# Mutating a minibinder against cyclin-dependent kinase inhibitor 3

The target is cyclin-dependent kinase inhibitor 3 isoform X2 from Crotalus tigris.

Target sequence: MSLTHQMRSPWGKNRHLFKYPGCRFKNIKRNLQKDIDELKSHGVLDVFVLCTKRELIKYRVPHLVETYQNYGITVHHHPISDGSTPDIARCCVILNELRNCLENKRKITIHCYGGLGRSCLMEACLLLQISDTVTPQQAIDCVRELRGSGAIQTLKQYNFLYDFPETLATYLATESKQPRSVSR

Starting binder sequence: NLERIFIAALQALSKMSEEEALASLEEFVKKLIEANGADNAEEIKRLYPQMMRILSRKFRRRRRERRRQ

Folding the sequences together gives this model.
């Protein structure tokens, strides 16, 4: 049974994780109203924006977050530099928000304008977190099957995914050991 | 470009035995440095350790899996 079939059970079904609208056409001017109309037509209630502020200016949508909010879309703005990764604490915040949306059956989209790498990175991290049996390679393969062979765009992002189970475990262990005790 | 070339190499090298992969990677990087001169040398120096980290982790994992079987 393929990993894709496993992800189509309770957490992996595409009912609630809506496919990112196309940024593939580099010469197509952004029409923000058209993007909002498309999101609303699919019933998307939450948008995760991974673009930096500099990127929003570059793509001529400096007010994208505010505009989404004015149209009643909940915006989760978590800037990650293009081709890069979040630190583990930020990654956990993003994953908690994604899981909360999915558990409440809210349709979401993950949006990173400059390419699919950052959104696919977060998607792969989510797969790794919700399944006890998924390996980093399986998560990468699944995301590449779903989104295309260029879904993970940099070796830094590949390394983050391969390290993610260990990095997460270490982070959570350190969090549980952060009581008020003082070490000398 | 250079990042995409390394990612394609990662896919191919991951299918090899550890000994074959390490030898092939060293030859691949040597040829890239020779062909591209100084213009890409800094990018190659950045990418090589990241590639080695990925491959080393994969081969350590394969050794652990064989012990469990």
């Amino acid at each position: 049974m393929s990993l894709t079939h496993q992800m189509r059970s309770p957490w992996g079904k595409n009912r609630h994780l809506f496919k990112y609208p196309g940024c593939r056409f580099k010469n197509i001017k952004r029409n923000l109203q058209k993007d909002i109309d498309e999101l609303k037509s699919h019933g998307v209630l939450d948008v995760f924006v991974l673009c930096t502020k500099r990127e929003l200016i570059k793509y001529r949508v400096p007010h994208l977050v505010e505009t989404y909010q004015n149209y009643g879309i909940t915006v989760h703005h978590h800037p990650i530099s293009d081709g890069s990764t979040p630190d583990i604490a930020r990654c956990c915040v993003i994953l908690n928000e994604l899981r909360n949306c999915l558990e409440n059956k809210r349709k979401i989209t993950i949006h990173c304008y400059g390419g699919l790498g950052r959104s696919c990175l977060m998607e792969a991290c989510l797969l790794l977190q919700i399944s006890d049996t998924v390996t980093p390679q399986q998560a990468i393969d699944c995301v590449r099957e779903l989104r295309g062979s260029g879904a993970i765009q940099t070796l830094k992002q590949y390394n983050f995914l391969y390290d993610f189970p260990e990095t997460l475990a270490t982070y959570l262990a350190t969090e549980s050991k952060q009581p008020r005790s003082v070490s000398r | 470009n250079l990042e995409r070339i390394f990612i394609a190499a990662l896919q191919a090298l991951s299918k090899m035995s550890e000994e074959e992969a390490l030898a092939s990677l060293e030859e691949f990087v040597k040829k890239l440095i020779e062909a591209n001169g100084a213009d890409n040398a800094e990018e190659i120096k950045r990418l090589y350790p990241q590639m080695m980290r990925i491959l080393s982790r994969k081969f350590r994992r394969r050794r652990r899996e064989r012990r469990r079987q």

Every structure here, and every verdict on whether binding rises, falls or holds, is computed rather than measured.

## Trial 1: L10R/I54V/K58E

L10R/I54V/K58E in the binder is predicted to weaken binding greatly relative to the template, the best design so far. In the template, L10 of helix 1 rests against target Y158. In helix 3, I54 lies against target N159 and Y162, and K58 hydrogen-bonds to target Q137 and Y162. The variant has no reliable modelled placement. Added charge, lost bulk or charge reversal could each contribute, and the template stays.

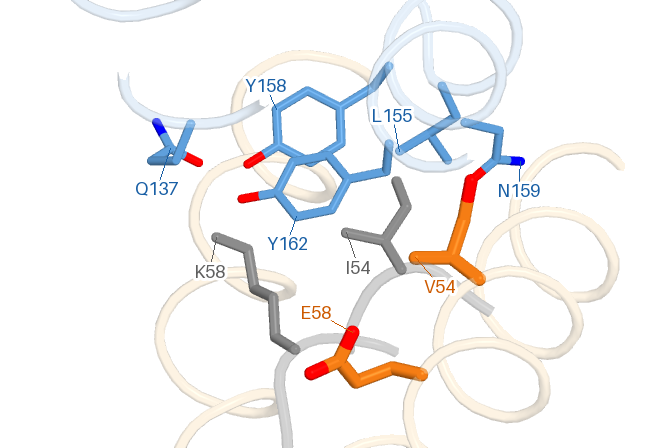
I54V and K58E near target Q137, Y158, N159 and Y162, with old side chains gray, new ones orange and target residues blue. Each close-up shows one of several predicted models, with close polar atoms joined by dashes; some don't hold up in repeat predictions, and the text doesn't count them.

## Trial 2: F6L/Q11S/R57F

It would seem that F6L/Q11S/R57F leaves predicted affinity far lower. Binder F6 leans on target L155, while Q11 only grazes target R144 and Y158. Binder R57 hydrogen-bonds to the backbone of target Y162 and forms salt bridges with D163 and E166. Phenylalanine can do neither, a plausible cost, but the variant's position is uncertain and no mutation is isolated. None is kept.

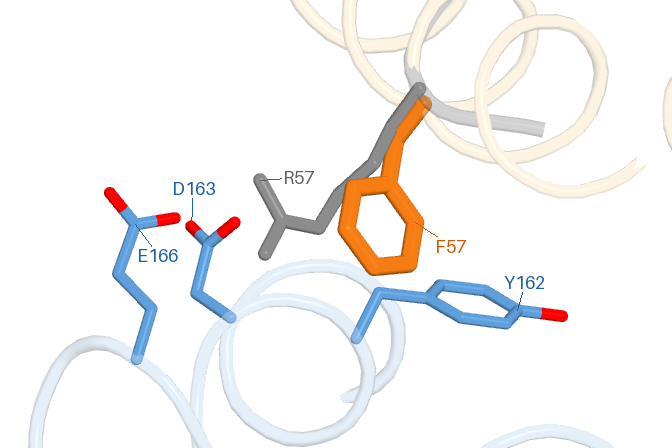
R57F near target Y162, D163 and E166, with the variant laid onto the template's pose.

## Trial 3: I7L/L10R/R57K

Put simply, I7L/L10R/R57K is expected to make this binder stick much less tightly. Binder I7 nestles among target Q153, T154, L155 and Y158, and leucine branches differently. L10R puts a charge where a nonpolar group meets target Y158, and R57K keeps its charge but offers fewer hydrogen-bond donors. With no dependable complex to inspect, the causes remain entangled. The template is unchanged.

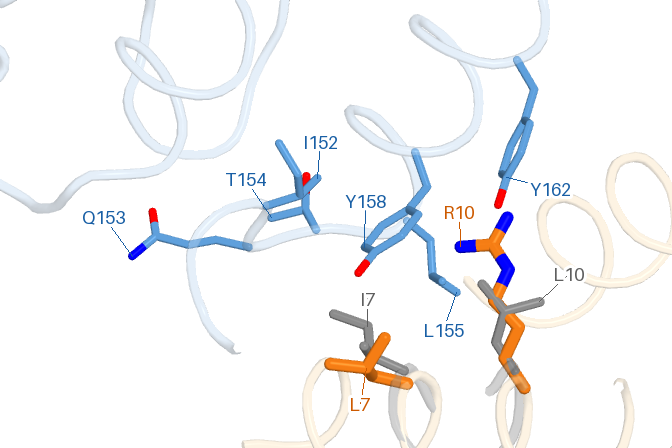
I7L and L10R near target Q153, T154, L155 and Y158, superimposed on the template's pose.

## Trial 4: L10V/I54H

L10V/I54H in the binder sharply weakens predicted binding. Valine may be too short to reach target Y158 as L10 does, and histidine brings a polar ring to the spot where I54 meets target N159 and Y162. These are inferences, since the variant cannot be placed with confidence. Both mutations are dropped.

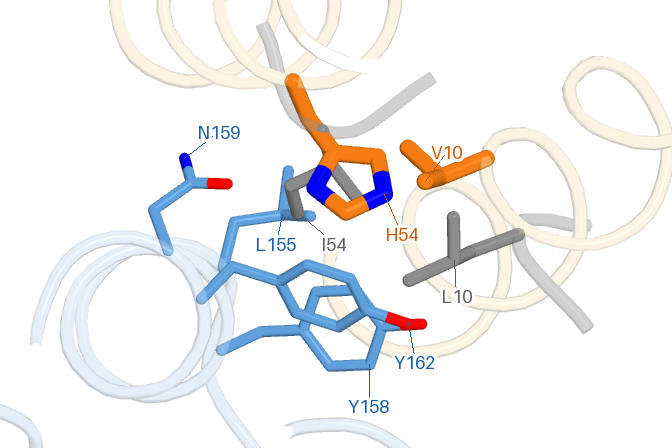
I54H and L10V near target L155, Y158, N159 and Y162.

## Trial 5: F6Y

F6Y appears to leave computed affinity far lower. The mutation only adds a hydroxyl to the binder ring that touches target L155, yet no convincing pose remains. The site may lack room for that group or a partner to hydrogen-bond with it. The template keeps F6.

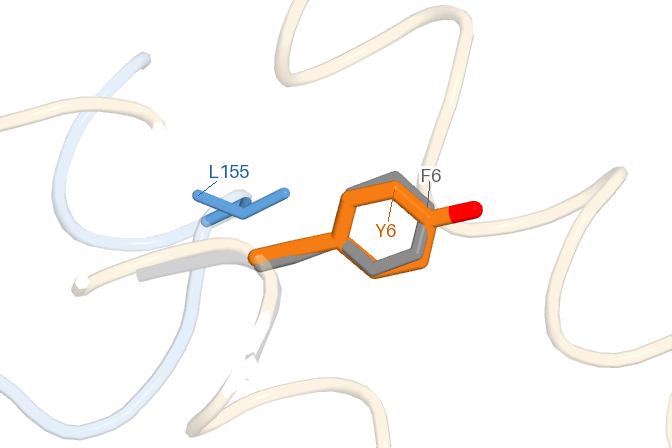
F6Y beside target L155, with the variant overlaid on the template's pose.

## Trial 6: I54V

In short, I54V is predicted to make the binder hold the target much less tightly. Valine is one methyl group smaller than the isoleucine lying against target N159 and Y162. With the rest of this template unchanged, that trim is enough to leave the complex poorly defined, perhaps by loosening the fit of helix 3. I54 stays.

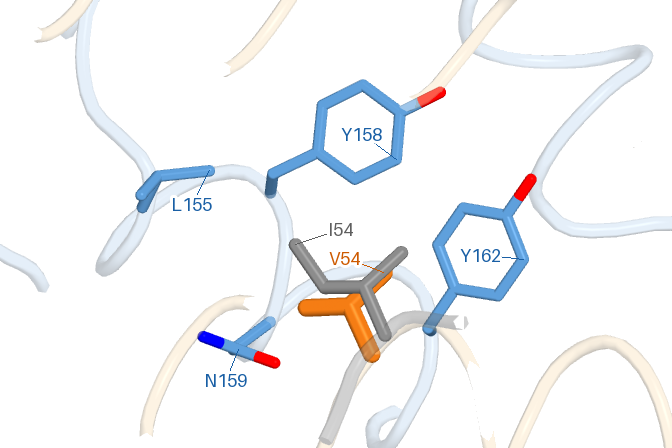
I54V near target L155, Y158, N159 and Y162.

## Trial 7: R53N/R61L

R53N/R61L in the binder leaves predicted binding about as it is. Binder R53 touches target N159 and forms a salt bridge with D163; asparagine gives up the bridge but hydrogen-bonds to N159. Binder R61 only brushes target P136 and Y162, and leucine makes no lasting contact. Binder R57 also loses its bond to the Y162 backbone. The new hydrogen bond may offset the losses, or they may matter little. The template is retained.

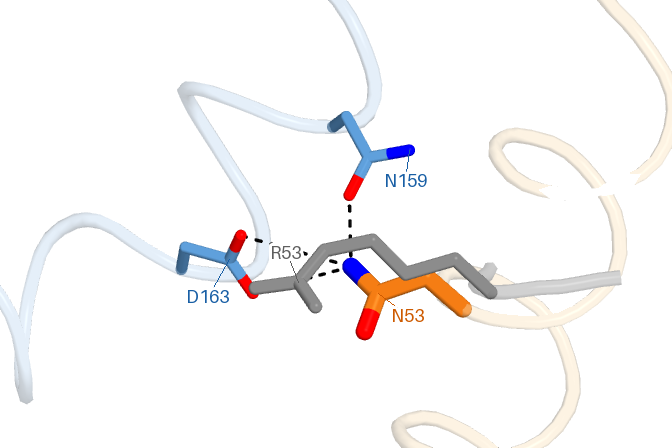
R53N near target N159 and D163.

## Trial 8: F6P

It would seem that F6P leaves modelled affinity much lower, and the binder has no trustworthy placement. Proline removes the ring that covers target L155 and, lacking a backbone NH, may distort helix 1. Together with F6Y, this suggests that the position needs both bulk and a nonpolar tip. F6 is kept.

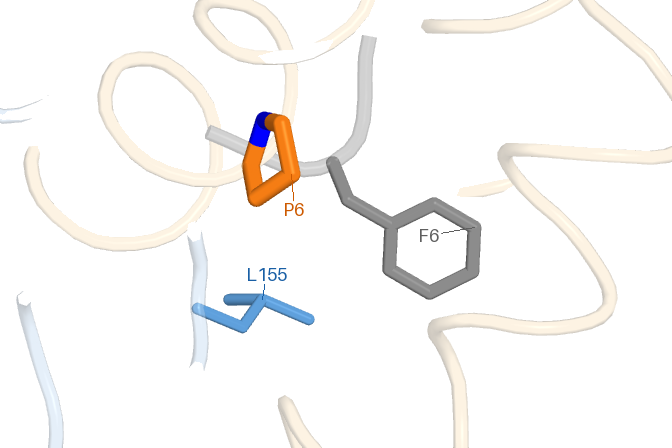
F6P beside target L155.

## Trial 9: E3Q/L47N/Q50L

Put simply, E3Q/L47N/Q50L is expected to loosen the binder's grip greatly. Binder E3 touches target T154 and hydrogen-bonds to the L155 backbone. Binder L47 and Q50 both flank target L155, and Q50 also bonds to the K156 backbone. The mutations remove a charge, make a nonpolar contact polar and take away a hydrogen-bonding amide. Any could explain why the pose becomes uncertain, and none is carried forward.

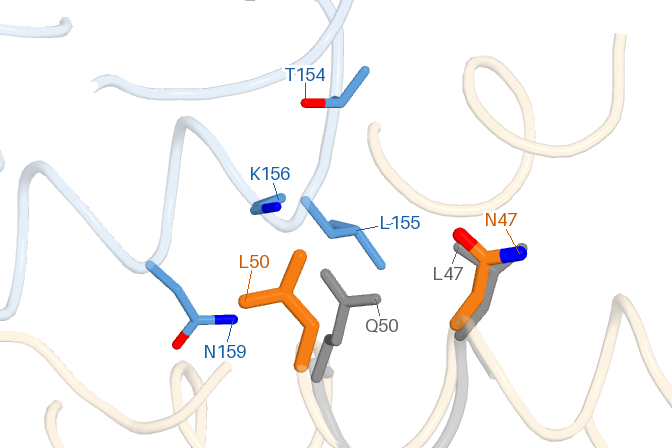
Q50L and L47N near target T154, L155, K156 and N159, laid onto the template's pose.

## Trial 10: I7M/L10P/K58L

I7M/L10P/K58L in the binder is predicted to weaken binding severely. Flexible methionine replaces I7 against target Q153, T154, L155 and Y158, and proline enters helix 1 where L10 meets Y158. Leucine cannot reproduce the hydrogen bonds from binder K58 to target Q137 and Y162. A disrupted helix is plausible, but no reliable structure separates these effects. The template stands.

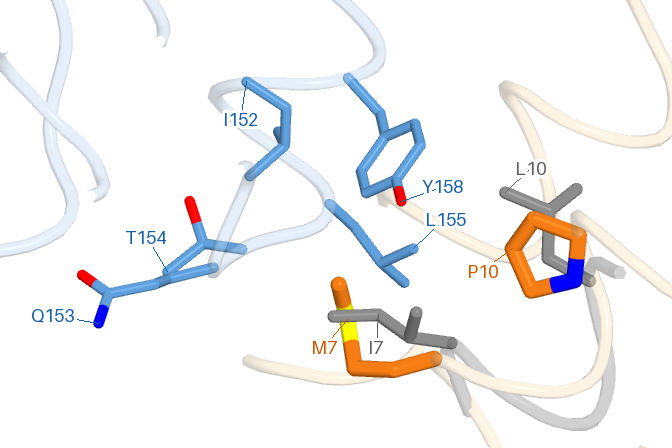
I7M and L10P near target Q153, T154, L155 and Y158, overlaid on the template's pose.

## Trial 11: L47K/Q50E

L47K/Q50E seems to leave computed affinity far lower. Both binder positions border target L155, so the mutations bring charges to a nonpolar side chain. Glutamate also lacks the amide donor that Q50 may use to reach the backbone of target K156. Either explanation is tentative, as the variant finds no well-defined position. Neither mutation is kept.

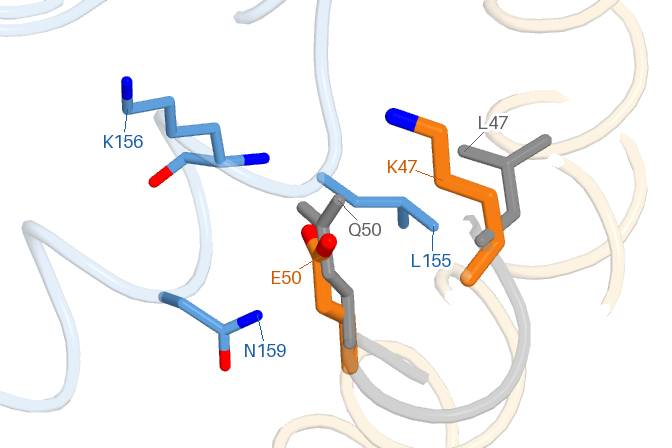
Q50E and L47K near target L155, K156 and N159.

## Trial 12: E3K/I54N

In plain terms, E3K/I54N is predicted to make the binder stick far less tightly. Binder E3 can accept a hydrogen bond from the backbone of target L155, which a lysine side chain cannot. Asparagine replaces the nonpolar surface that I54 offers to target N159 and Y162. The modelled complex is too uncertain to apportion the loss, and the template stays.

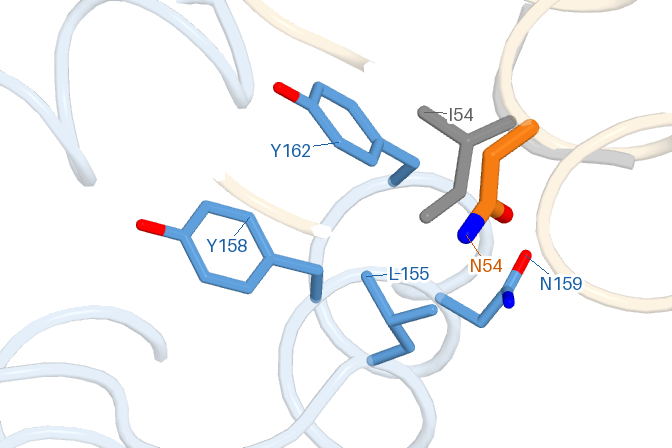
I54N near target L155, Y158, N159 and Y162, superimposed on the template's pose.

## Trial 13: I54V/K58H

I54V/K58H in the binder greatly strengthens predicted binding. Binder V54 keeps the contacts with target N159 and Y162 and adds Y158. H58 preserves the hydrogen bond to target Y162 and lies against both that ring and Q137, though the lysine's bond to Q137 is gone. Binder R53 gains a hydrogen bond to target N159.

Since I54V alone is strongly unfavorable in trial 6, valine's effect depends on its neighbor one helical turn away. Histidine may let helix 3 settle in a way that suits the smaller residue, but K58H is not tested alone. The double mutant becomes the template.

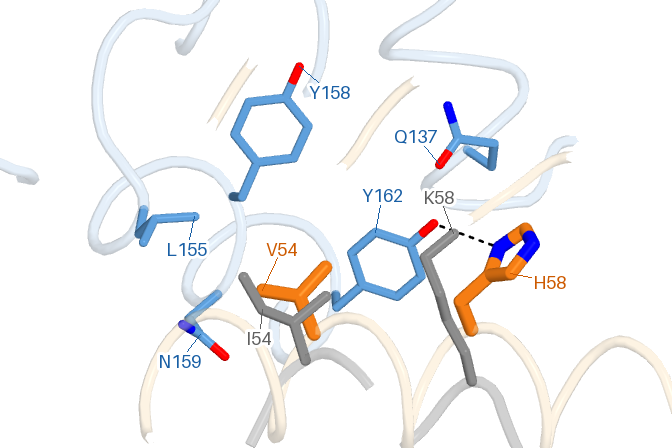
I54V and K58H near target Q137, Y158, N159 and Y162.

## Trial 14: I7V

It would seem that I7V leaves predicted affinity far below that of the new template. Binder V7 touches target T154, L155 and Y158, just as I7 does in this template, so the contacts do not explain the drop. The smaller side chain may fill the space less completely. I7 is retained.

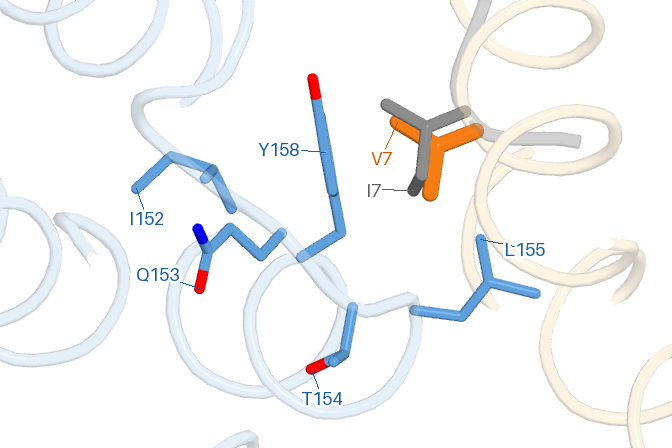
I7V near target T154, L155 and Y158.

## Trial 15: E65Q

Put simply, E65Q is expected to make this binder stick more tightly. Binder E65, near the end of helix 3, scarcely reaches target T135, and glutamine has no persistent target contact. Elsewhere, binder R57 now rests against target D163. Removing a negative charge might help near the target's acidic D163 and E166, but the contacts give no direct explanation. E65Q joins the template.

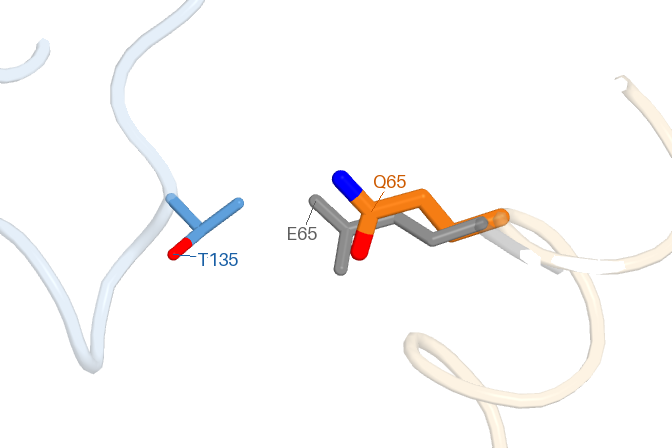
E65Q near target T135.

## Trial 16: I7V

I7V in the binder, now alongside E65Q, is predicted to weaken binding greatly. Valine still touches target T154 and L155 but loses Y158, and binder R57 no longer nestles against target D163. A large loss in both backgrounds suggests that isoleucine's extra methyl group helps seat helix 1. The template keeps I7.

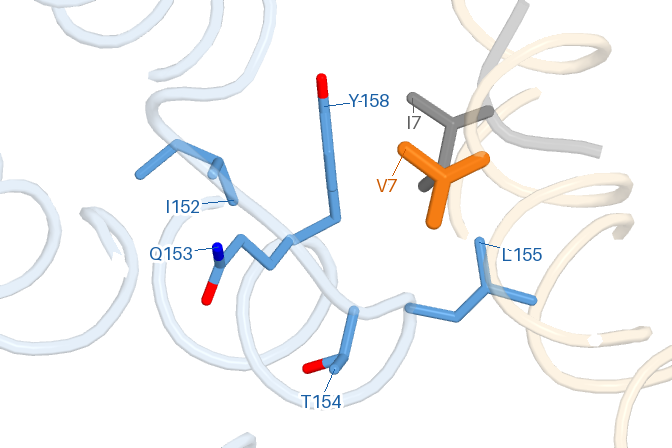
I7V beside target T154, L155 and Y158.

## Trial 17: E3Q/Q50H/R53N

E3Q/Q50H/R53N appears to leave modelled affinity much lower, with no credible pose. E3Q neutralizes the binder group bonded to the backbone of target L155, Q50H puts a rigid ring beside target L155 and K156, and R53N removes the salt bridge partner of target D163. R53N is tolerated in trial 7, which points toward the other two mutations, although the background differs. None is adopted.

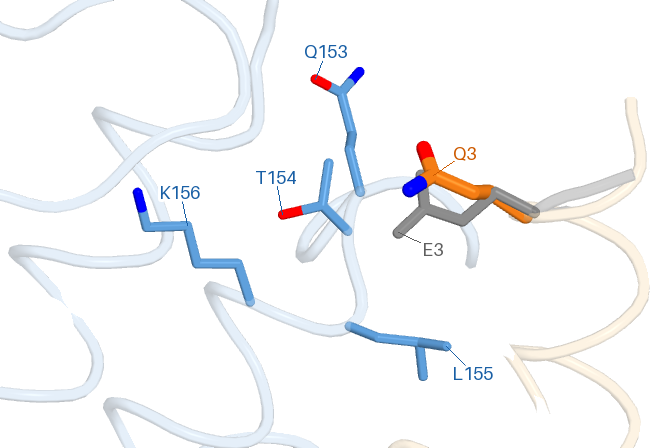
E3Q near target Q153, T154, L155 and K156, laid onto the template's pose.

## Trial 18: D39E/Y48K/R61Y

In short, D39E/Y48K/R61Y is predicted to make the binder hold the target more tightly. Binder positions 39 and 48 have no sustained target contact before or after. In the template, R61 touches target T135 and P136, whereas Y61 lies against P136 and Y162, ring-shaped side chains that suit an aromatic partner. Binder I7 regains target Q153 and Q65 reaches T135, while R57 loses its salt bridge to target E166. R61Y is the most direct explanation but is not isolated. All three mutations are carried forward.

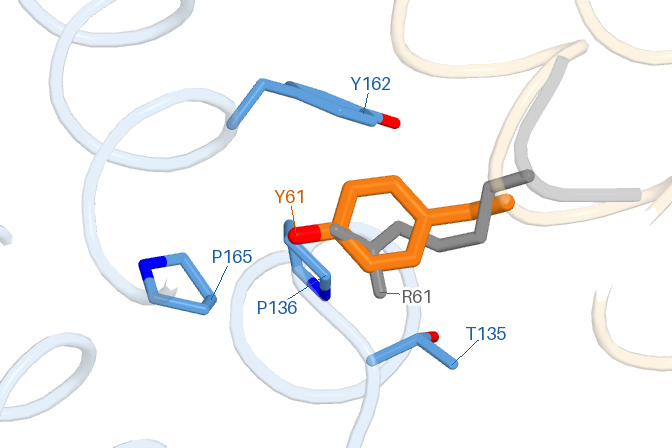
R61Y near target T135, P136, Y162 and P165.

## The final design

The best design overall comes from trial 18 and carries D39E/Y48K/I54V/K58H/R61Y/E65Q. Its interface is modelled with confidence, and its predicted binding is far stronger than that of the starting binder.

Final binder sequence: NLERIFIAALQALSKMSEEEALASLEEFVKKLIEANGAENAEEIKRLKPQMMRVLSRHFRYRRRQRRRQ

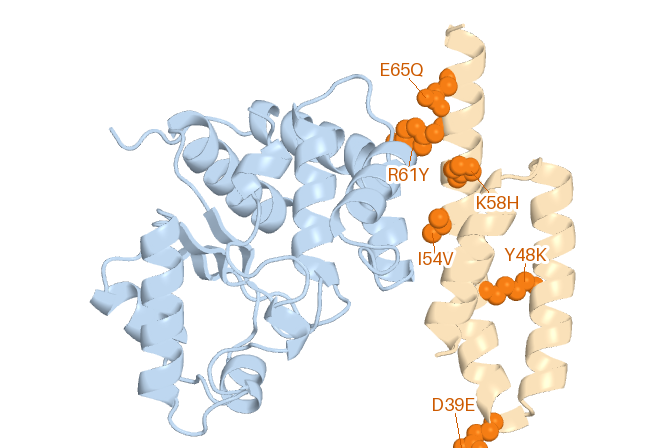
The whole final complex, with the target pale blue, the binder pale orange and the side chains that differ from the start as orange spheres.

## What the target wants from a binder

The predictions favor close, nonpolar cover of target L155 and Y158. Binder F6, I7 and L47 surround L155, while I7, L10 and V54 meet Y158. The clearest preferences are phenylalanine over tyrosine or proline at position 6, and isoleucine over valine at position 7.

They also favor keeping the polar residues around this patch: binder E3 bonded to the target L155 backbone, Q11 to Y158, and Q50 beside L155 and N159. Binder R53 and R57 pair with target D163, although R53 can give way to asparagine in at least one setting.

Around target Y162, the favored arrangement is binder V54 together with H58, a ring that both touches the tyrosine and hydrogen-bonds to it. Y61, introduced with two other mutations, extends this surface to target P136, and neutral glutamine is preferred to glutamate at binder position 65.

The predictions argue against proline in helix 1 and against I54V with lysine still at position 58. More tentatively, since such mutations come only in groups, they disfavor charges at binder positions 10, 47 and 50, polar side chains at 54, and replacing E3 or R57.